The target was the HalOD1 output domain-containing protein from Salinigranum, possibly a single domain of it.

Target sequence: MADSDRHAVDGEPRQYSRDTTSPCSHAIVSAVATHLDCSPLDLEPLYLRVDPDALDALVDRQTGDTRTLSVSFGFAGCTVDADRHRIHVARDADTTLPDH

Starting antibody Fv, with heavy (HC) and light (LC) chains each numbered sequentially: VH: QVQLPESGPRLVKPSETLSLTCSVSGESITSDGYAWTWIRQHPGKGLEWIGNIFPGGLKVYSPSLKTRLTISIDTSKNQFYLRLNSATAADTAVYYCARARVLRLARRNLNISMDVWGQGTTVTVSS VL: DIVMTQSPLSLPVTPGEPASISCRSSQSLLDKDGNNFLDWYLQKPGQSPQLLIYLASKRASGVPDRFSGSGSGTYFTLKISRVEAEDVGVYYCMQSYPHPFTFGQGTKVEIK

All structures and outcomes below were computed by modelling the interface, not measured.

The first variant combined HC G57A/I112K with LC Y97A. HC Gly57 had grazed target Ser72 and Phe73, HC Ile112 had brushed target Leu58, and LC Tyr97 had rested against target Arg61. For binding, the combination was predicted to be very harmful. The model could not place the variant reliably. Losing an aromatic ring or putting a charge beside a leucine could each be costly, but their effects could not be separated.

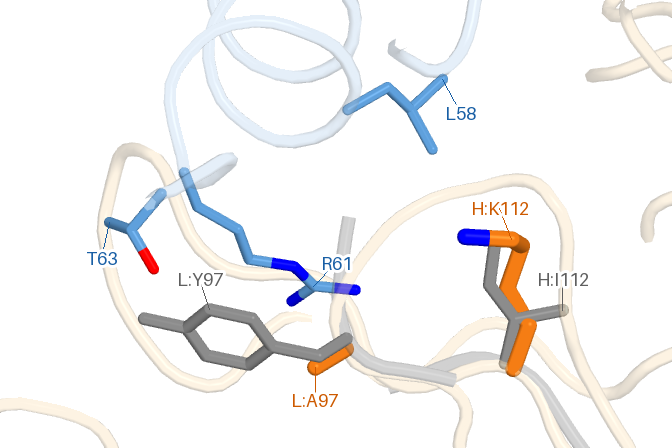
LC Y97A and HC I112K, overlaid on the earlier pose, with old side chains in gray, new ones in orange and target Leu58, Arg61 and Thr63 in blue. Dashes in these pictures mark polar contacts in a single prediction; the text follows the consensus of the predictions, so the two can differ.

HC R101L replaced a CDR-H3 arginine that had no persistent contact with the target. The modelled binding was much weaker than in the running best, and no dependable binding geometry emerged. Direct contacts did not explain this, though the arginine may have helped shape the loop.

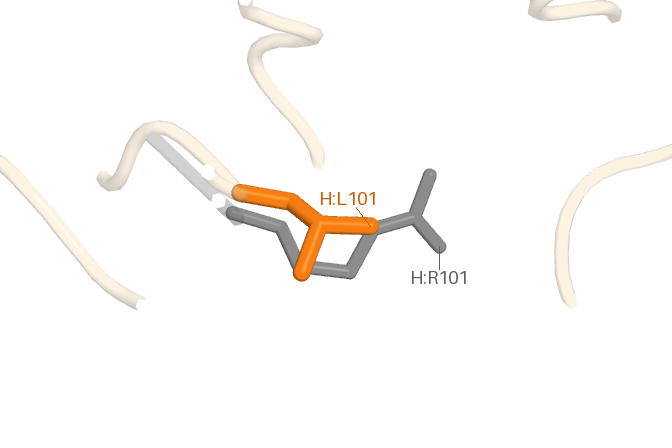
HC R101L overlaid on the earlier pose, with no target residue near enough to draw.

HC F54G removed the CDR-H2 ring that lay against target Leu58. The predicted verdict was a large loss, with the position of the antibody left uncertain. Glycine has no side chain to cover an exposed leucine, so the substitution probably opened a gap in the hydrophobic contact.

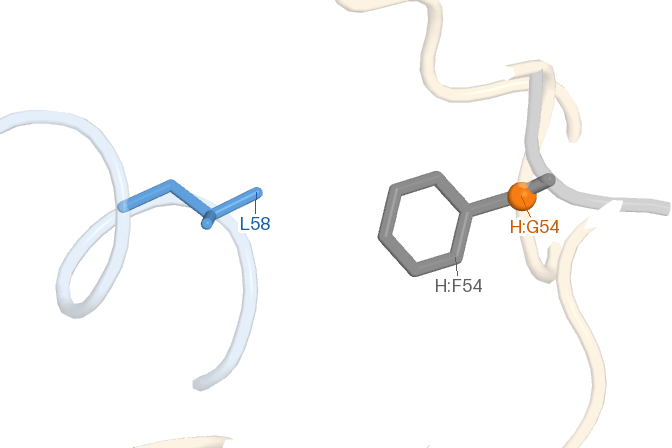
HC F54G beside target Leu58.

HC Y61E changed a CDR-H2 residue whose backbone was hydrogen-bonded to that of target Ser70. The variant won on predicted affinity and became the running best. Glu61 only skimmed target Leu69 and Ser70, without the hydrogen bond, while HC Pro63 settled against target Leu69. A small shift toward that leucine may have helped, but the glutamate itself made no contact that explained the gain.

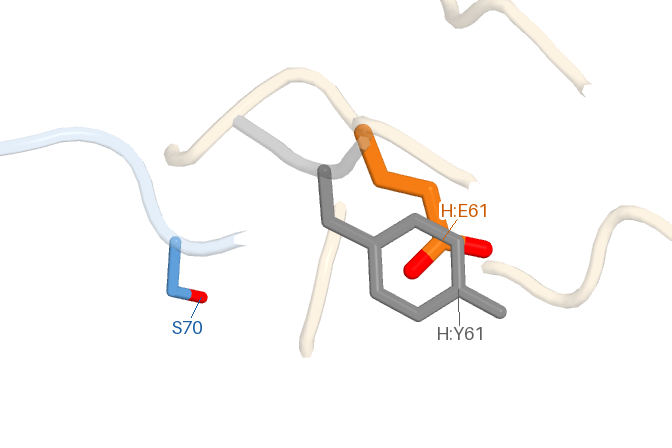
HC Y61E beside target Ser70.

Next, HC L58F/L110R was paired with LC Y97E. HC Leu58 had nestled against target Val71 and Phe73. HC Leu110 had covered target Ala54 and Ala57 and made a backbone hydrogen bond to target Arg61, which LC Tyr97 also touched. The set was predicted to harm binding severely and gave no trustworthy complex. Extra bulk by the target's strand, or charges in place of packing residues, could have been responsible.

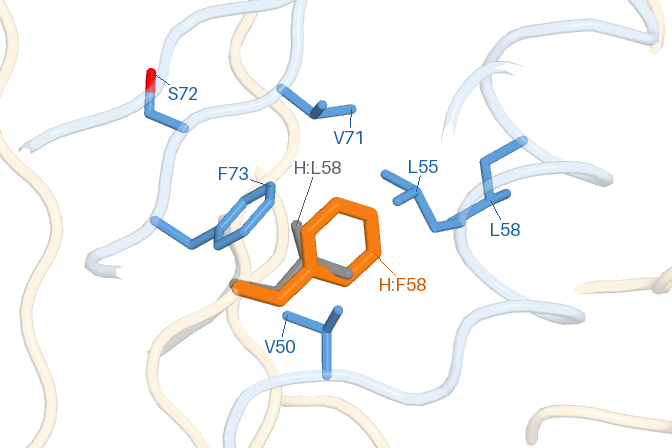
HC L58F among target Val50, Leu55, Leu58, Val71, Ser72 and Phe73.

HC R104P/N109R was tried with LC F37S. HC Arg104 had formed a salt bridge with target Asp51, HC Asn109 had hydrogen-bonded to target Arg61, and LC Phe37 had lightly touched the same arginine. Binding was computed to be far weaker, and the model found no convincing arrangement. The variant gave up a charge pair and put a positive residue near Arg61, both plausible costs, although neither was isolated.

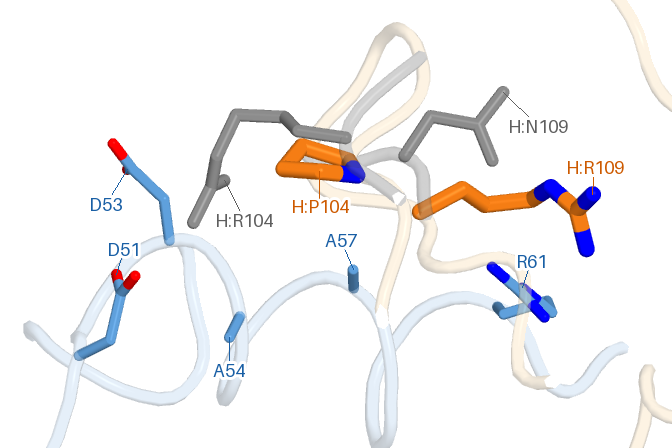
HC R104P/N109R overlaid on the earlier pose, with target Asp51, Asp53, Ala54, Ala57 and Arg61.

HC G56E added a side chain where CDR-H2 had just reached target Arg49. The prediction was a loss. Glu56 pressed against target Arg49 and Val50 but formed no salt bridge. An unpaired carboxylate beside a valine, and near target Asp51, may have cost more than the added contact returned.

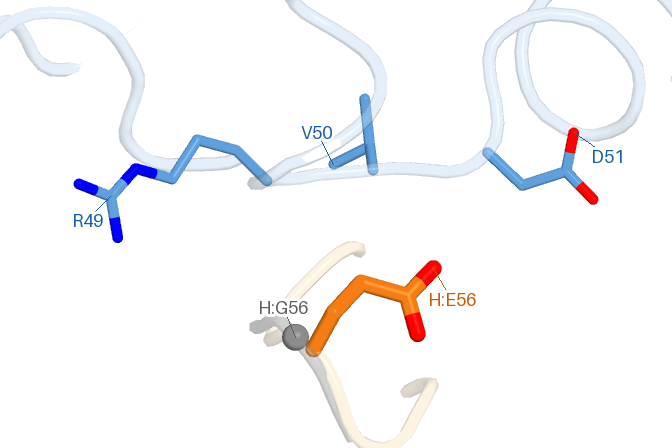
HC G56E with target Arg49, Val50 and Asp51.

HC N109Y replaced the asparagine that hydrogen-bonded to target Arg61. Against the running best, it lost heavily on predicted affinity. Tyr109 leaned on Arg61 without that bond. HC Arg107 also lost its salt bridge and packing with target Asp53, and HC Arg108 left target Pro23. The large ring seemed to have disturbed the neighbouring part of CDR-H3.

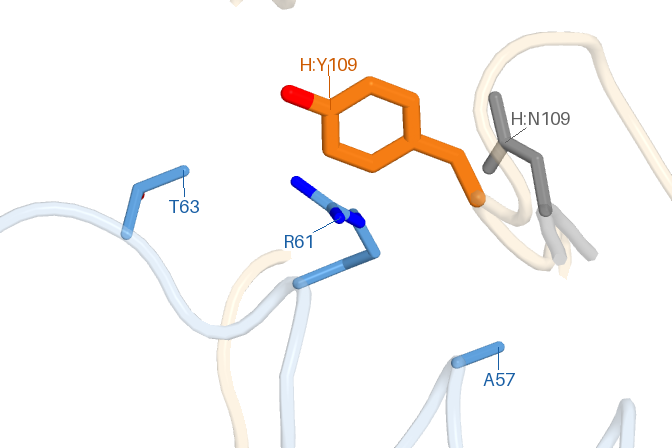
HC N109Y with target Ala57, Arg61 and Thr63.

HC L110S shortened the leucine that covered target Ala54 and Ala57 and bonded through the backbone to target Arg61. This was predicted to be very damaging, and the complex could not be modelled with confidence. Serine could in principle keep a backbone bond, so the likelier cause was lost hydrophobic cover. Alanines leave a flat, nonpolar face on a helix that a small polar residue fills poorly.

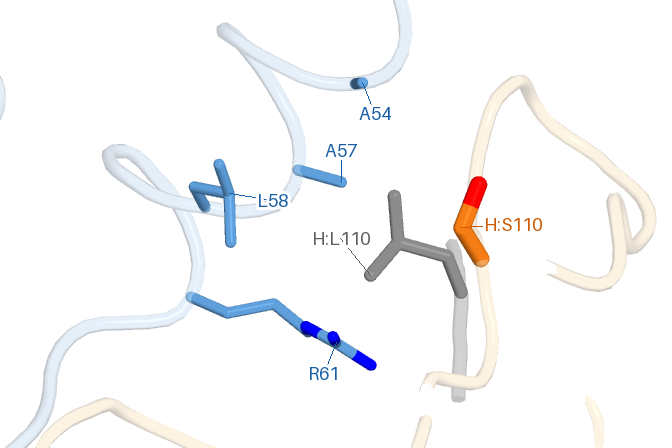
HC L110S with target Ala54, Ala57, Leu58 and Arg61.

HC K59T altered a CDR-H2 residue that paired backbone to backbone with Ser72, in a target strand. Modelled binding was weaker than in the running best. Thr59 kept the pairing, and HC Lys66 gained a hydrogen bond to the same serine, so the contacts offered no explanation for the decline.

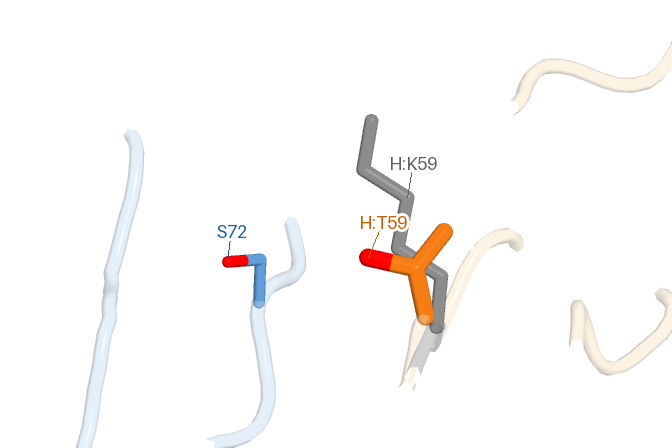
HC K59T beside target Ser72.

HC R107S removed an arginine that lay along target Asp53 and formed a salt bridge with it. The computed verdict was a loss. Ser107 made no lasting contact, HC Arg108 lost its packing with target Pro23 and Asp56, and HC Pro63 left target Leu69. A new salt bridge between LC Asp1 and target Arg67 did not make up for this. Serine presumably lacked the reach and charge to hold the acidic helix.

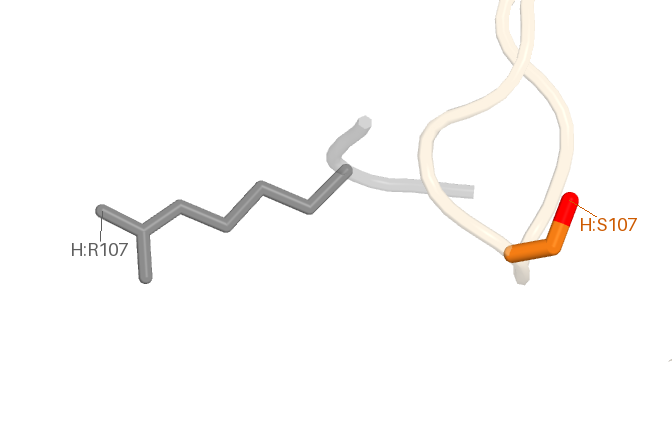
HC R107S with the earlier binder overlaid on the new pose and no target residue near enough to draw.

LC P100T changed a CDR-L3 proline at the fringe of target Leu69. The variant lost to the running best on predicted affinity. Yet Thr100 sat more firmly on Leu69, and HC Asn109 and LC His99 both gained packing with target Arg61. The contacts did not account for the result, but proline's rigidity may have mattered to the loop.

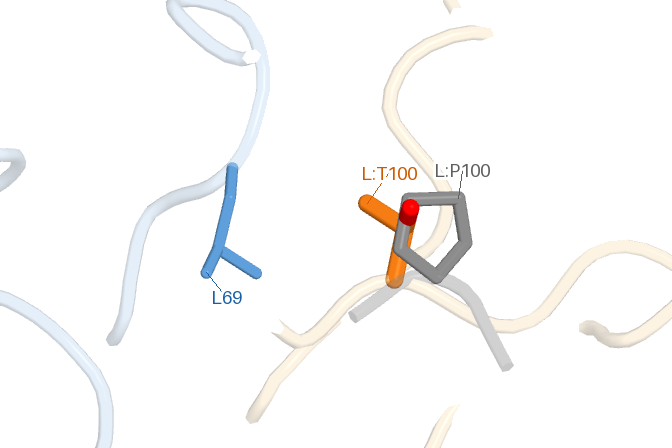
LC P100T beside target Leu69.

HC G57E placed an acid at the glycine that had grazed target Ser72 and Phe73. It was predicted to benefit binding and joined Y61E in the running best. Glu57 formed a salt bridge with target Arg49, the likely source of the gain. The same residue one position earlier had touched this arginine without pairing with it, suggesting that placement mattered as much as charge.

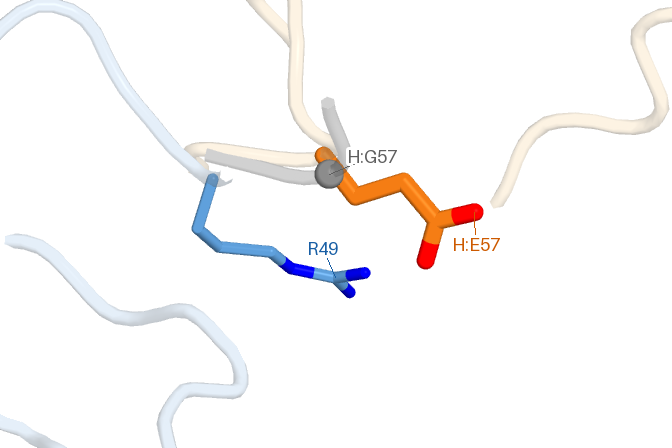
HC G57E with target Arg49.

HC E61Y, restoring the original tyrosine, was combined with LC P98E/H99F. HC Glu61 had skimmed target Leu69, Ser70 and Ser72, LC Pro98 had brushed target Gln62, and LC His99 had rested on target Leu69. Modelled binding was stronger, and the variant became the running best.

LC Glu98 lay against target Gln62 and hydrogen-bonded to target Thr63, including its backbone, while LC Phe99 spanned target Leu58 and Leu69. HC Tyr61 made only faint contact, and HC Glu57 stayed but lost its salt bridge. The new CDR-L3 contacts were a plausible source of the gain, though this variant alone could not divide the credit.

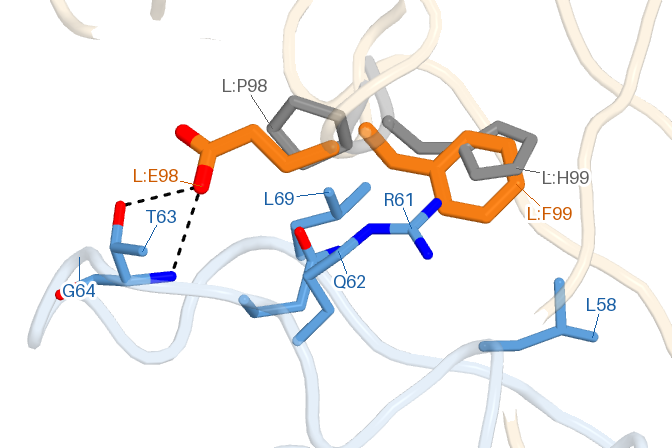
LC P98E/H99F with target Leu58, Arg61, Gln62, Thr63, Gly64 and Leu69.

LC F99H returned histidine to the position lying between target Leu58 and Leu69. The predicted verdict was a large loss, with no reliable placement on the target. This single reversal showed that the running best depended on Phe99 in the model, probably because a nonpolar ring suited the leucines better than a smaller, polar imidazole.

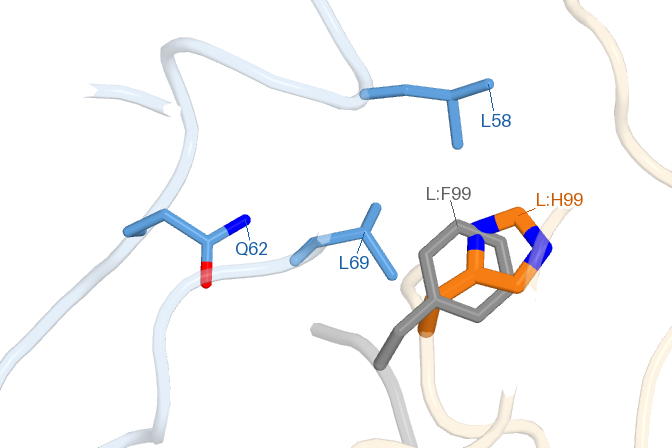
LC F99H with target Leu58, Gln62 and Leu69.

HC E57L/N109I was tested with LC E98Q. HC Glu57 had been in glancing contact with target Ser72 and Phe73, HC Asn109 had bonded to target Arg61, and LC Glu98 had engaged target Gln62 and Thr63. The variant fell far behind on predicted affinity.

HC Leu57 remained peripheral, and HC Ile109 merely brushed target Ala57. LC Gln98 kept a hydrogen bond to Thr63 but lost the backbone bond and the packing with Gln62. Elsewhere, HC Leu58 reached target Leu58, while HC Val60 and Arg108 lost packing with target Val71 and Asp53, respectively. The missing hydrogen bonds probably contributed, but no single substitution could be blamed.

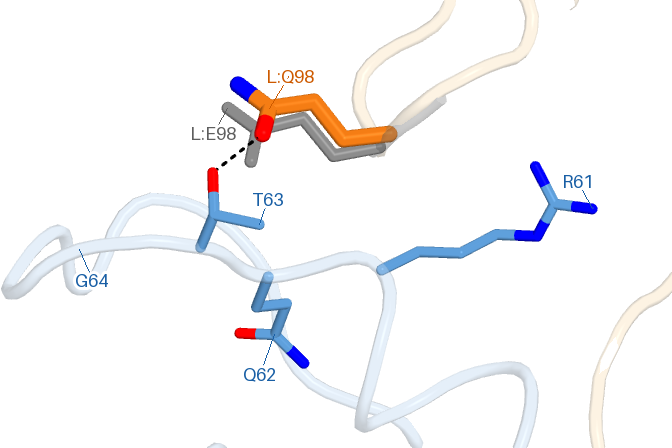
LC E98Q with target Arg61, Gln62, Thr63 and Gly64.

HC R107G removed the whole side chain that paired with target Asp53. It was predicted to harm binding. Gly107 had no stable contact, and packing was lost between HC Arg108 and target Asp53 and between LC Phe37 and target Arg61. As with serine, the arginine appeared to have supported its neighbours as well as its own salt bridge.

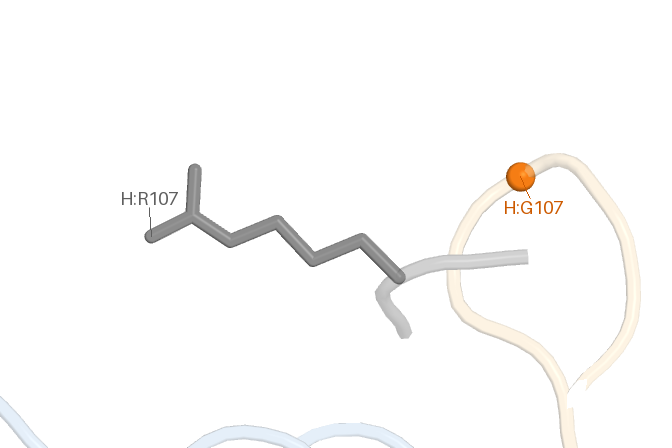
HC R107G with the earlier binder overlaid on the new pose and no target residue near enough to draw.

HC N109Y was revisited in the current running best, where Asn109 still hydrogen-bonded to target Arg61. Computed binding was much weaker. Tyr109 only grazed target Ala57 and Arg61. Although HC Leu58 gained contact with target Leu58, HC Arg108 lost its hold on target Pro23 and Asp53, salt bridge included. In both backgrounds, then, tyrosine seemed to unsettle an adjacent arginine.

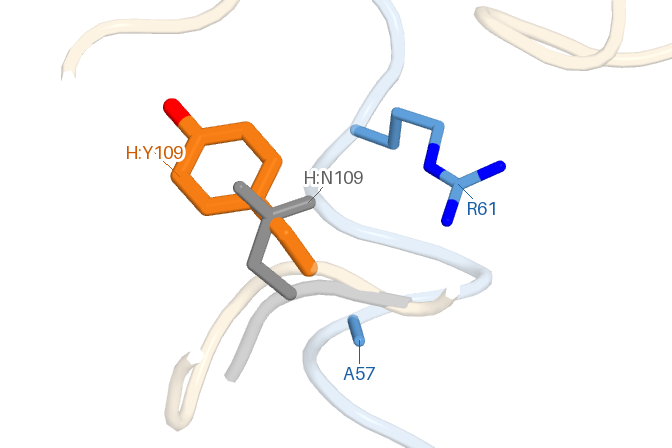
HC N109Y with target Ala57 and Arg61.

The best design overall carried HC G57E and LC P98E/H99F, with HC Tyr61 restored. Its interface was modelled with confidence, and its predicted binding was far better than that of the starting antibody.

Final sequences: VH: QVQLPESGPRLVKPSETLSLTCSVSGESITSDGYAWTWIRQHPGKGLEWIGNIFPGELKVYSPSLKTRLTISIDTSKNQFYLRLNSATAADTAVYYCARARVLRLARRNLNISMDVWGQGTTVTVSS VL: DIVMTQSPLSLPVTPGEPASISCRSSQSLLDKDGNNFLDWYLQKPGQSPQLLIYLASKRASGVPDRFSGSGSGTYFTLKISRVEAEDVGVYYCMQSYEFPFTFGQGTKVEIK

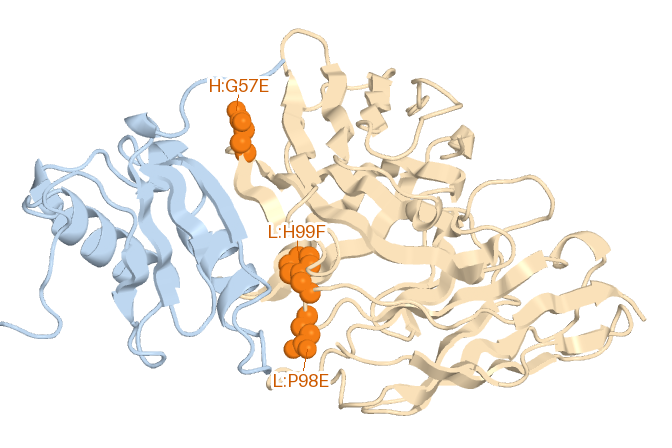
The final complex, with the target in pale blue, the antibody in pale orange and side chains that differ from the start as orange spheres.

The predictions favored substantial nonpolar side chains over the target's hydrophobic surface. HC Phe54 covered target Leu58, HC Leu110 covered Ala54, Ala57 and Leu58, and LC Phe99 joined Leu58 to Leu69. Making any one of them smaller or more polar brought a large predicted loss. Alongside them, HC Leu58 and Val60 lay against the target's Val71 region, and the HC Lys59 backbone paired with target Ser72.

At the target's acidic patch, the predictions favored long, positive side chains. HC Arg104 paired with Asp51, Arg107 with Asp53, and Arg108 with Asp53 and Asp56, although only Arg107 was tested alone. The target's loop from Arg61 to Thr63 was best served by a compact hydrogen-bonding residue at HC 109, with LC Phe37 and Tyr97 against Arg61 and LC Glu98 bonded to Thr63. Glutamate was also favored at HC 57, though its salt bridge to target Arg49 did not persist.

The predictions disfavored a bulky ring at HC 109, short residues at HC 107, glutamate at HC 56, and threonine at HC 59 or LC 100. They also favored keeping HC Arg101, which mattered despite having no steady contact with the target.